# Reading an antibody interface with a DUF1330 protein

The starting design is an antibody Fv set against a DUF1330 domain-containing protein from Bacteroidota.

Target: MIVYYINSYDIEDEAEFEKYPPKVRPLLEKYGAEVLASDTNALPVEGTARKMNAIIKFPSLEAALQCYNDPEYAAIKEIRHRSVKNCTMVLVKAFEKEL

Starting design: VH: EVQLVQSGAEVKKPGASVKVSCKASGYTSTPYFIYWVRQAPGQGLEWIGEISVSTGKANFNEKFKSRATLTVDTSTSTAYLELSSLRSEDTAVYYCARRLGYDYWGQGTLVTVSS VL: DIQMTQSPSSLSASVGDRVTITCKASQNIELLLAWFQQKPGKAPKGLIYSASELESGVPSRFSGSGSGTDFTLTISSLQPEDFATYYCQQRFRGRYTFGQGTKVEIK

Predicted structure:
Amino acid sequence: MIVYYINSYDIEDEAEFEKYPPKVRPLLEKYGAEVLASDTNALPVEGTARKMNAIIKFPSLEAALQCYNDPEYAAIKEIRHRSVKNCTMVLVKAFEKEL
Amino acid sequence: EVQLVQSGAEVKKPGASVKVSCKASGYTSTPYFIYWVRQAPGQGLEWIGEISVSTGKANFNEKFKSRATLTVDTSTSTAYLELSSLRSEDTAVYYCARRLGYDYWGQGTLVTVSS
Amino acid sequence: DIQMTQSPSSLSASVGDRVTITCKASQNIELLLAWFQQKPGKAPKGLIYSASELESGVPSRFSGSGSGTDFTLTISSLQPEDFATYYCQQRFRGRYTFGQGTKVEIK
């Protein structure tokens, strides 16, 4: 079953954060992920919005969890932790397609 | 469809090294990793290690870490396991496997270590 | 390392029987558990991933359940082609260790 990471956060240290996308990309590729959206200037519609919003498609919940728990992600994750605030990451199930 | 084709059987002396190849073929060059498993005669499956195709980094079962090397040649879509300082207990069928939505397995490579 | 313990080590069953195999992890592996079938002289074949998701082409008589540390493979009505050895495999933190196997034999 296809799943999506819905990630949102505020970038506090842009220079440090710039190290993150190129380091995480090979890991996303390892697990068959596809970045569907990555927007640093998302349009707020309602409520308290974060400026950075990303949607990352994974082929399965297994792949998504394996990616997050991969030991190589531990150091990469720390770059995000020290450069952003108010981070939420959730996994959302795709609707099953109807025939 | 992705297929994994492994090199042929090997007979080695104790103390030698062996290098087993695993060639991926198919219509897609999707990112993936390859892991290696062995099975001694009459025994269960034993994980050796994995290598990320995208980074070239390997991770090993501690039992094999000092003797095993994993590499990938992306120009030929071929992964390699090299195991050195062979002993008789290294006699096994060696499998490569790929996980991306499905587990694809090679046909296995018998390595026999005998004096 | 994460140790995987299967029960039973072997079992005898008849065609049509319901077969249950369990796998226990030494620590929480979430749902990152797979089941494989292996016949003599063949490479293992994937049956189940993510603890309960059937691989493509696997008959619906196979089912998996569990999360965390305790997992179960069930064959609801054993068929002649199901006599094989079954392995669980954990896939947590880039490690891919196996249980010792469960041999399913004809009674």

Every structure and every effect on binding described here is predicted by computation, not measured. Numbering runs sequentially along each chain, with no antibody scheme. Binder residues carry VH or VL, and unlabelled residues are the target's.

The Fv sits across two helical stretches. VH Phe33 rests on Lys30 and Tyr31, while VL Leu32 lies against Glu62, Leu65 and Gln66. VH Arg99 and VL Arg91 both form salt bridges with Glu62. Each round is compared with the parent, the best design up to that point.

## Round 1

What does VL Arg93Pro do in CDR-L3?

Result: Predicted binding improves, and the replacement is kept. Arginine only grazes Asn69 and Pro71, whereas proline settles against Gln66, Asn69 and Asp70. Its compact ring probably fits better and may steady the loop. VH Glu50 loses both its salt bridge to Lys30 and its unfavorable proximity to Asp70.

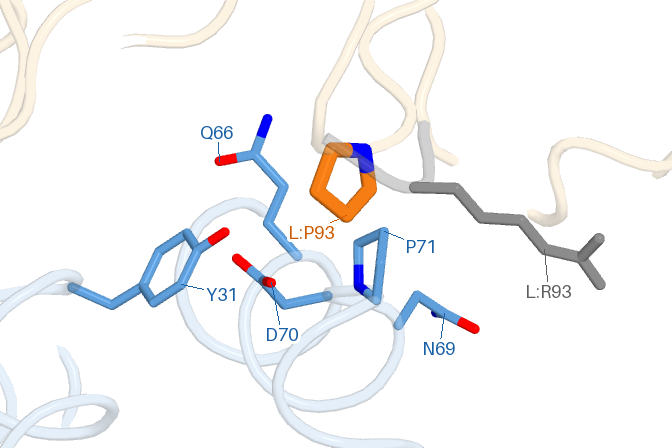
VL Arg93Pro near Gln66, Asn69 and Asp70, with the old side chain gray, the new one orange and target residues blue. Only one of the repeated predictions is pictured each time, with dashes for its possible hydrogen bonds; the description keeps to bonds found in a majority of the models.

## Round 2

How does VL Arg91Gln fare in the same loop?

Result: It ranks far lower. Arginine pairs with Glu62 and hydrogen-bonds to Gln66 through its own backbone. The glutamine variant cannot be placed reliably, which suggests that the charge pair anchors the complex.

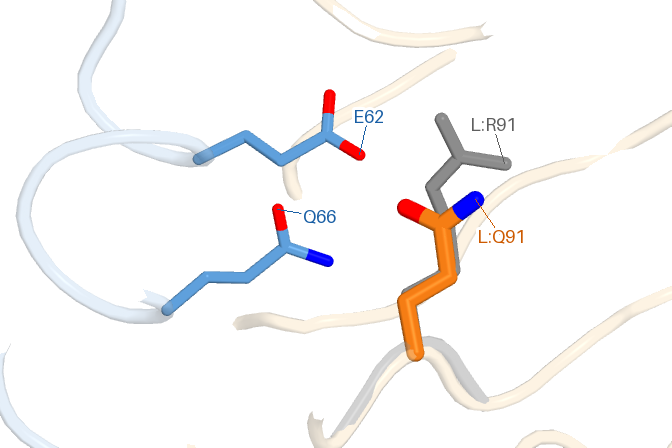
VL Arg91Gln with Glu62 and Gln66.

## Round 3

What follows from VL Gly94Tyr?

Result: It comes out ahead in the prediction and becomes the parent. Glycine makes no lasting contact. Tyrosine hydrogen-bonds to Asp70 and lies against it and Pro71, plausibly outweighing a lost bond between VL Tyr96 and Gln66.

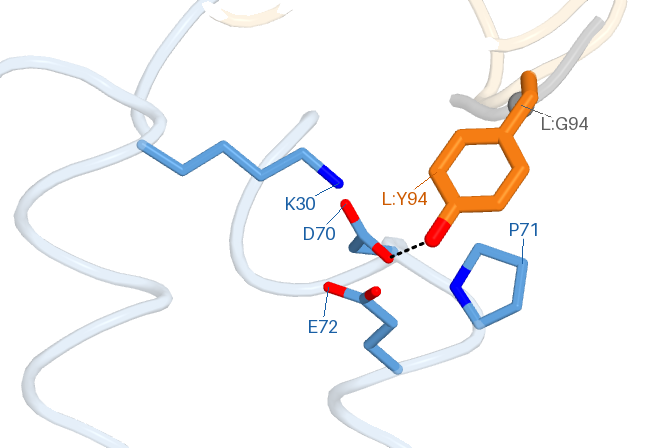
VL Gly94Tyr with Asp70 and Pro71.

## Round 4

What happens with VH Tyr32Phe in CDR-H1?

Result: Predicted binding is essentially unchanged, so the parent stays. Tyrosine touches Tyr31, Gly32, Pro59 and Ala63, and phenylalanine holds none of these. VH Arg99 also loses its salt bridge to Glu62. These contacts appear dispensable here.

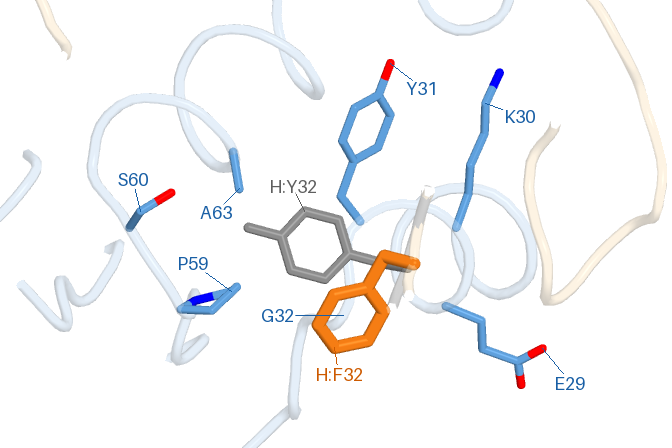
VH Tyr32Phe with Tyr31, Gly32, Pro59 and Ala63.

## Round 5

Where does VL Ser50Leu, in CDR-L2, rank?

Result: It scores far below the parent. Serine touches Leu61 and hydrogen-bonds to the Glu62 backbone. Leucine touches both but cannot make that bond. Its bulk may also displace its neighbors, since VL Leu31 loses Leu65 and VL Leu32 loses Glu62.

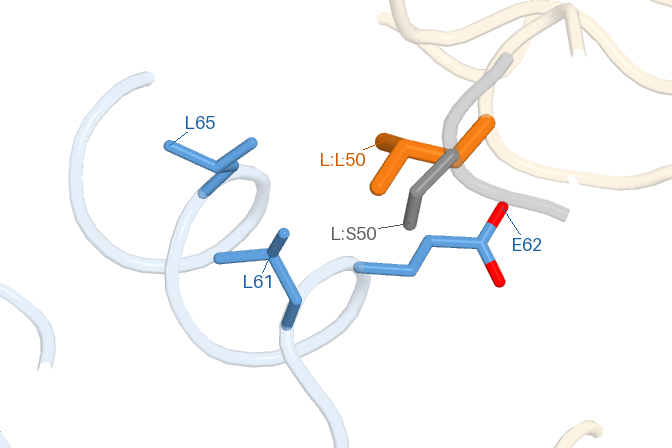
VL Ser50Leu with Leu61, Glu62 and Leu65.

## Round 6

What is the effect of VH Ser52Lys in CDR-H2?

Result: Predicted binding is reduced. Lysine keeps serine's contact with Lys30 and adds hydrogen bonds to the backbone of Glu29 and Lys30. However, VH Ser54 loses Glu29 and VH Tyr32 loses Tyr31 and Pro59. A long, positive side chain may sit poorly beside Lys30.

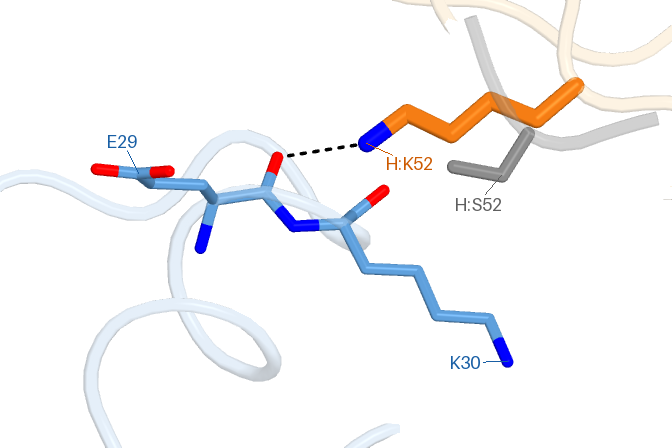
VH Ser52Lys with Glu29 and Lys30.

## Round 7

How does VL Glu53Val compare?

Result: It falls far behind in the prediction. Glutamate reaches Leu61, while the shorter, uncharged valine has no stable partner. Framework residue VL Tyr49 gains contacts with Met1 and Glu62, so the contacts leave the size of the drop unexplained.

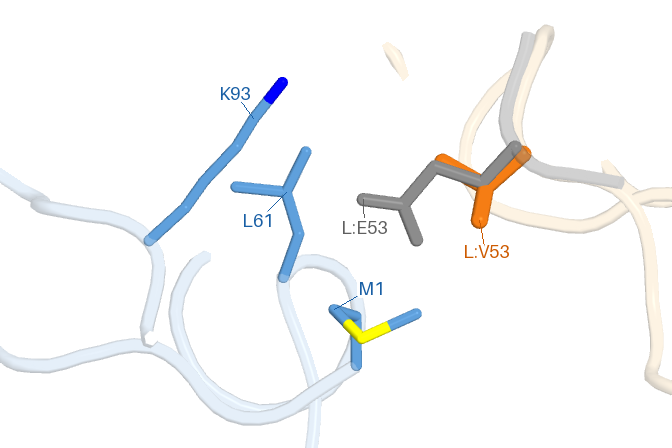
VL Glu53Val with Met1, Leu61 and Lys93.

## Round 8

What comes of VH Phe33Ser/Tyr102Asn?

Result: The pair ranks lower. VH Phe33 covers Lys30 and Tyr31, VH Tyr102 brushes Met1, and neither smaller replacement engages the target. Losing the phenylalanine ring seems the likelier cost, but the two effects cannot be separated.

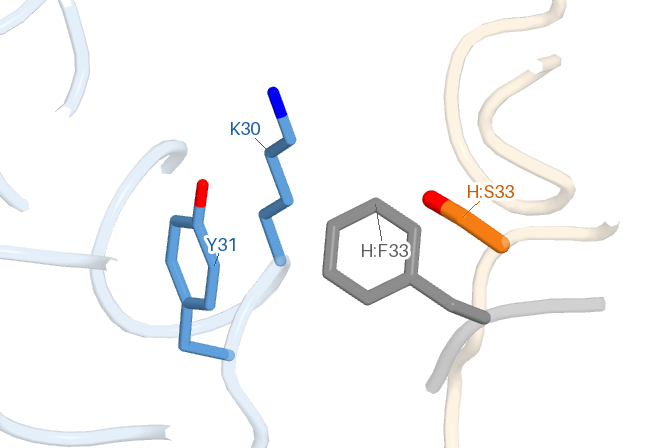
VH Phe33Ser with Lys30 and Tyr31.

## Round 9

What does VL Tyr94Asn do?

Result: It scores below the parent. Asparagine gives up the hydrogen bond and close fit with Asp70 and only skims Pro71. It is probably too short to stand in for the ring.

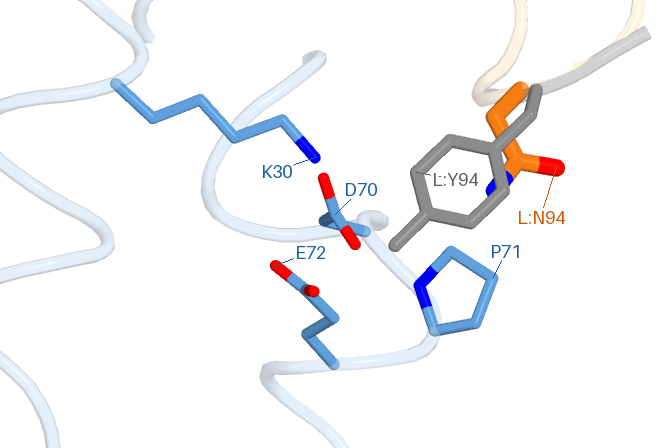
VL Tyr94Asn with Asp70 and Pro71.

## Round 10

How does VL Pro93Arg play out in the current parent?

Result: Predicted binding is sharply reduced. With arginine restored in place of the proline that meets Gln66, Asn69 and Asp70, no dependable docking emerges. This supports the idea that proline shapes the loop for this surface.

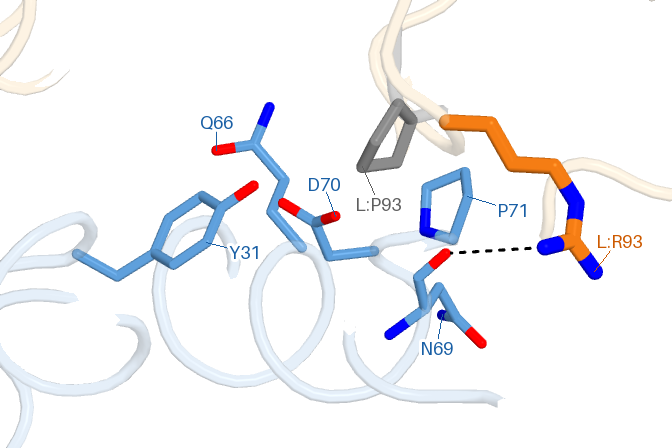
VL Pro93Arg with Gln66, Asn69 and Asp70.

## Round 11

What happens with VH Pro31Ala/Gly101Pro?

Result: The pair ranks higher, and both replacements carry forward. VH position 31 stays clear of the target either way. In CDR-H3, proline turns glycine's glancing touch on Pro59 and Ser60 into a close fit and may stiffen the loop. This round alone cannot divide the credit.

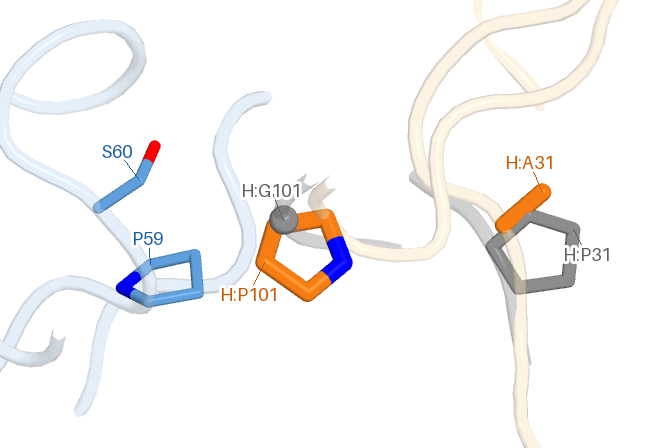
VH Pro31Ala/Gly101Pro with Pro59 and Ser60.

## Round 12

Where does VL Tyr94Gly land now?

Result: It scores level with the parent, which is retained. Glycine gives up hydrogen bonds to Lys30 and Asp70 and the contact with Pro71, so the contacts do not explain the tie. Tyrosine's value may depend on the rest of the interface.

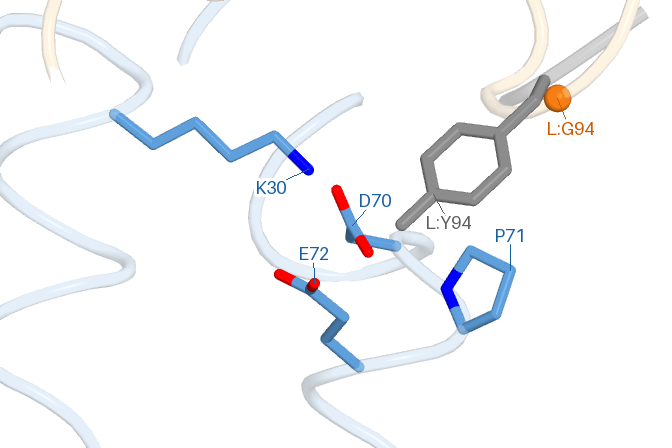
VL Tyr94Gly with Lys30, Asp70 and Pro71.

## Round 13

What is the effect of VH Ser54Thr/Tyr102Leu?

Result: Predicted binding hardly moves, and neither replacement is kept. Threonine sits more closely against Glu29 and Lys30, while leucine forfeits tyrosine's hydrogen bond to the Met1 backbone. VH Leu100 takes over Tyr31 and Pro59 from VH Tyr32. Gains and losses may cancel.

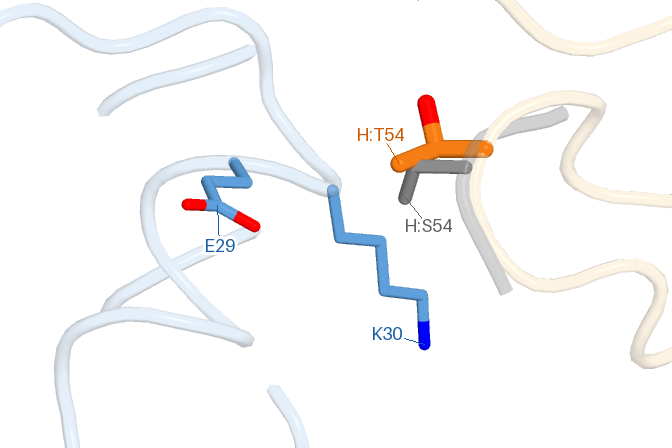
VH Ser54Thr with Glu29 and Lys30.

## Round 14

How does VH Pro101Gly/VL Tyr94Gly fare?

Result: It comes out behind in the prediction. Both glycines lose hold of the target, at Pro59 and Ser60 for VH and at Lys30, Asp70 and Pro71 for VL. Since VL Tyr94Gly alone ties with this parent, VH Pro101 appears to matter, at least when the tyrosine is absent.

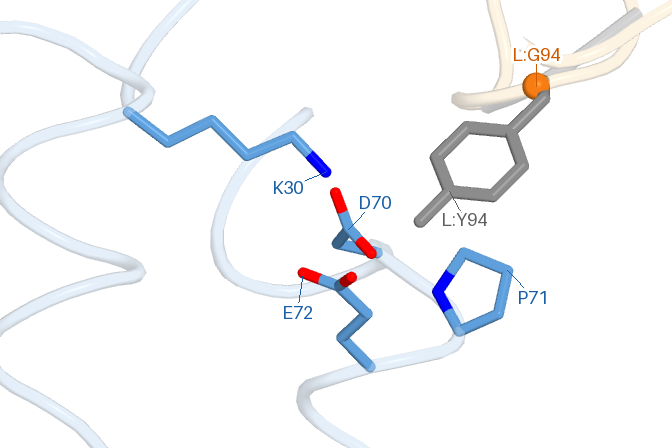
VL Tyr94Gly with Lys30, Asp70 and Pro71.

## Round 15

What follows from VH Ser52His/VL Tyr96Trp?

Result: The variant ranks far lower. Histidine touches Lys30 as serine does, tryptophan loses tyrosine's faint contact with Gln66, and VH Tyr32 slips off Tyr31, Gly32 and Pro59. Both side chains grow, so crowding is plausible, though neither can be singled out.

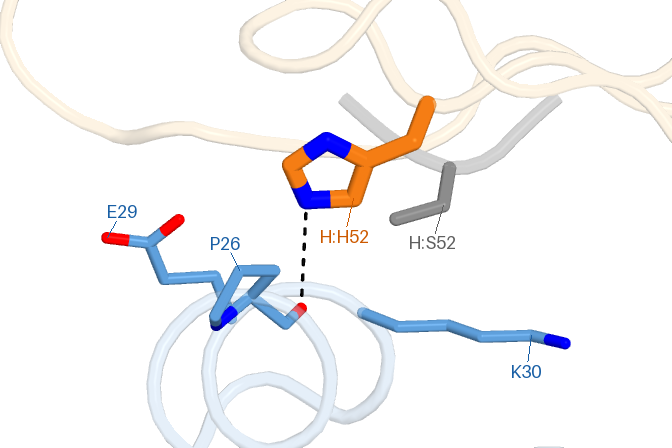
VH Ser52His with Pro26, Glu29 and Lys30, the old binder laid onto the new pose.

## Round 16

What does VH Tyr32Phe/VL Leu32Thr do?

Result: It scores far below the parent, and its placement on the target is uncertain. The VH replacement is neutral in round 4, although in an earlier parent. Suspicion therefore falls on threonine, which is shorter and more polar than the leucine spanning Glu62, Leu65 and Gln66.

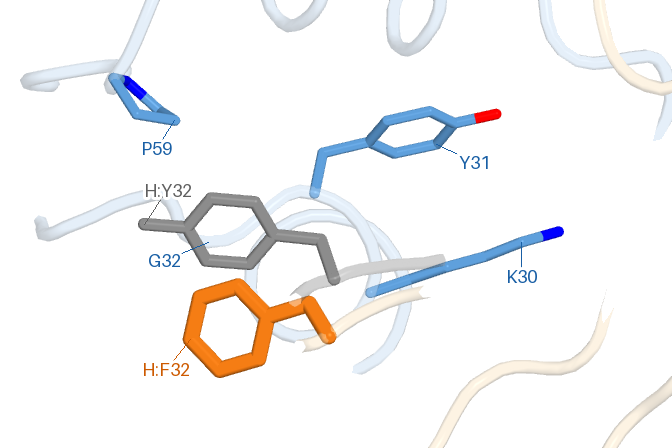
VH Tyr32Phe with Tyr31, Gly32 and Pro59, the variant laid onto the earlier design's pose.

## Round 17

How does VH Thr55Asp/VL Tyr96Phe compare?

Result: Predicted binding improves, and the pair enters the parent. Threonine has no steady partner, and aspartate brings a like charge near Glu72, normally a penalty. Phenylalanine brushes Gln66 just as tyrosine does. VH Leu100 replaces VH Tyr32 on Tyr31 and Pro59, but that also happens in round 13 without benefit. The contacts do not explain this gain.

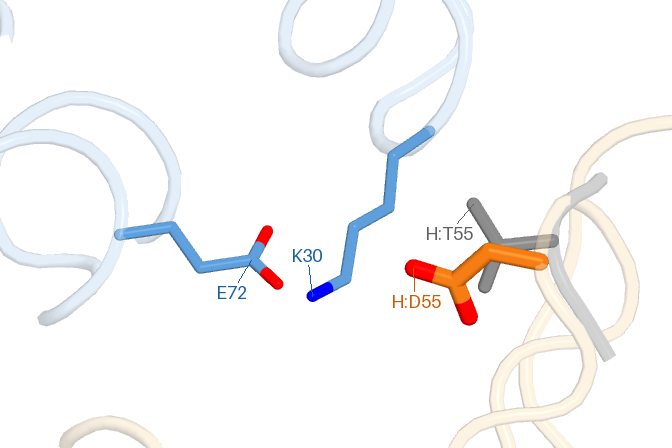
VH Thr55Asp with Lys30 and Glu72.

## Round 18

What comes of VH Phe33Leu/Arg99Lys?

Result: The pair ranks lower. Leucine keeps Tyr31 but loses Lys30. Lysine preserves arginine's hydrogen bond to Gln66 and adds a salt bridge to Glu62, while VH Leu100 leaves Tyr31 and Pro59. As in round 8, the missing ring is a plausible but unisolated cause.

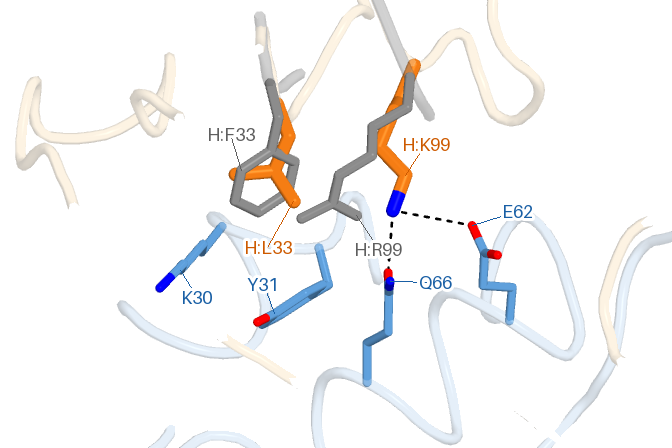
VH Phe33Leu/Arg99Lys with Lys30, Tyr31, Glu62 and Gln66.

## The resulting design and what the target wants

The best design is that of round 17, carrying VH Pro31Ala/Thr55Asp/Gly101Pro and VL Arg93Pro/Gly94Tyr/Tyr96Phe. It ranks far above the start, and its interface is predicted with confidence.

Final design: VH: EVQLVQSGAEVKKPGASVKVSCKASGYTSTAYFIYWVRQAPGQGLEWIGEISVSDGKANFNEKFKSRATLTVDTSTSTAYLELSSLRSEDTAVYYCARRLPYDYWGQGTLVTVSS VL: DIQMTQSPSSLSASVGDRVTITCKASQNIELLLAWFQQKPGKAPKGLIYSASELESGVPSRFSGSGSGTDFTLTISSLQPEDFATYYCQQRFPYRFTFGQGTKVEIK

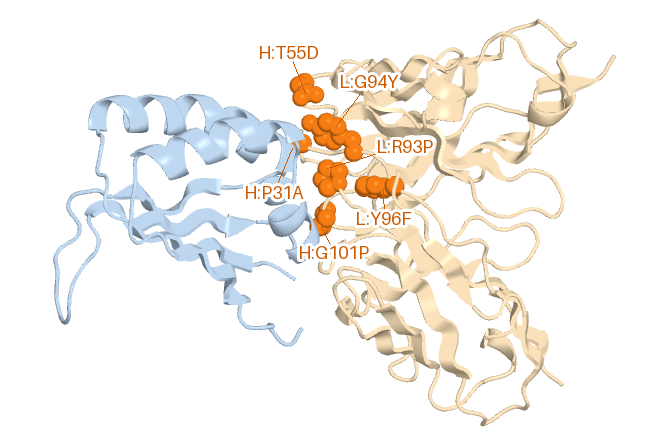
The whole final complex, with the target pale blue, the binder pale orange and side chains that differ from the start as orange spheres.

The predictions favor a firm VL hold on the stretch from Leu61 to Pro71. That means positive VL Arg91 against Glu62, rigid VL Pro93 beside Gln66, Asn69 and Asp70, small polar VL Ser50 at the Glu62 backbone, and VL Glu53 near Met1. Hydrophobic VL Leu32 probably belongs in this core too. VL Tyr94 helps at Asp70 in an earlier parent, though glycine later matches it.

On VH, they favor proline at 101 against Pro59, a small residue at 52 beside Lys30 and, less certainly, aromatic Phe33 over Lys30 and Tyr31. They argue against neutralizing VL Arg91, putting valine at VL 53, restoring arginine at VL 93, or adding bulk at VL 50 and VH 52, even when the larger side chain makes new contacts.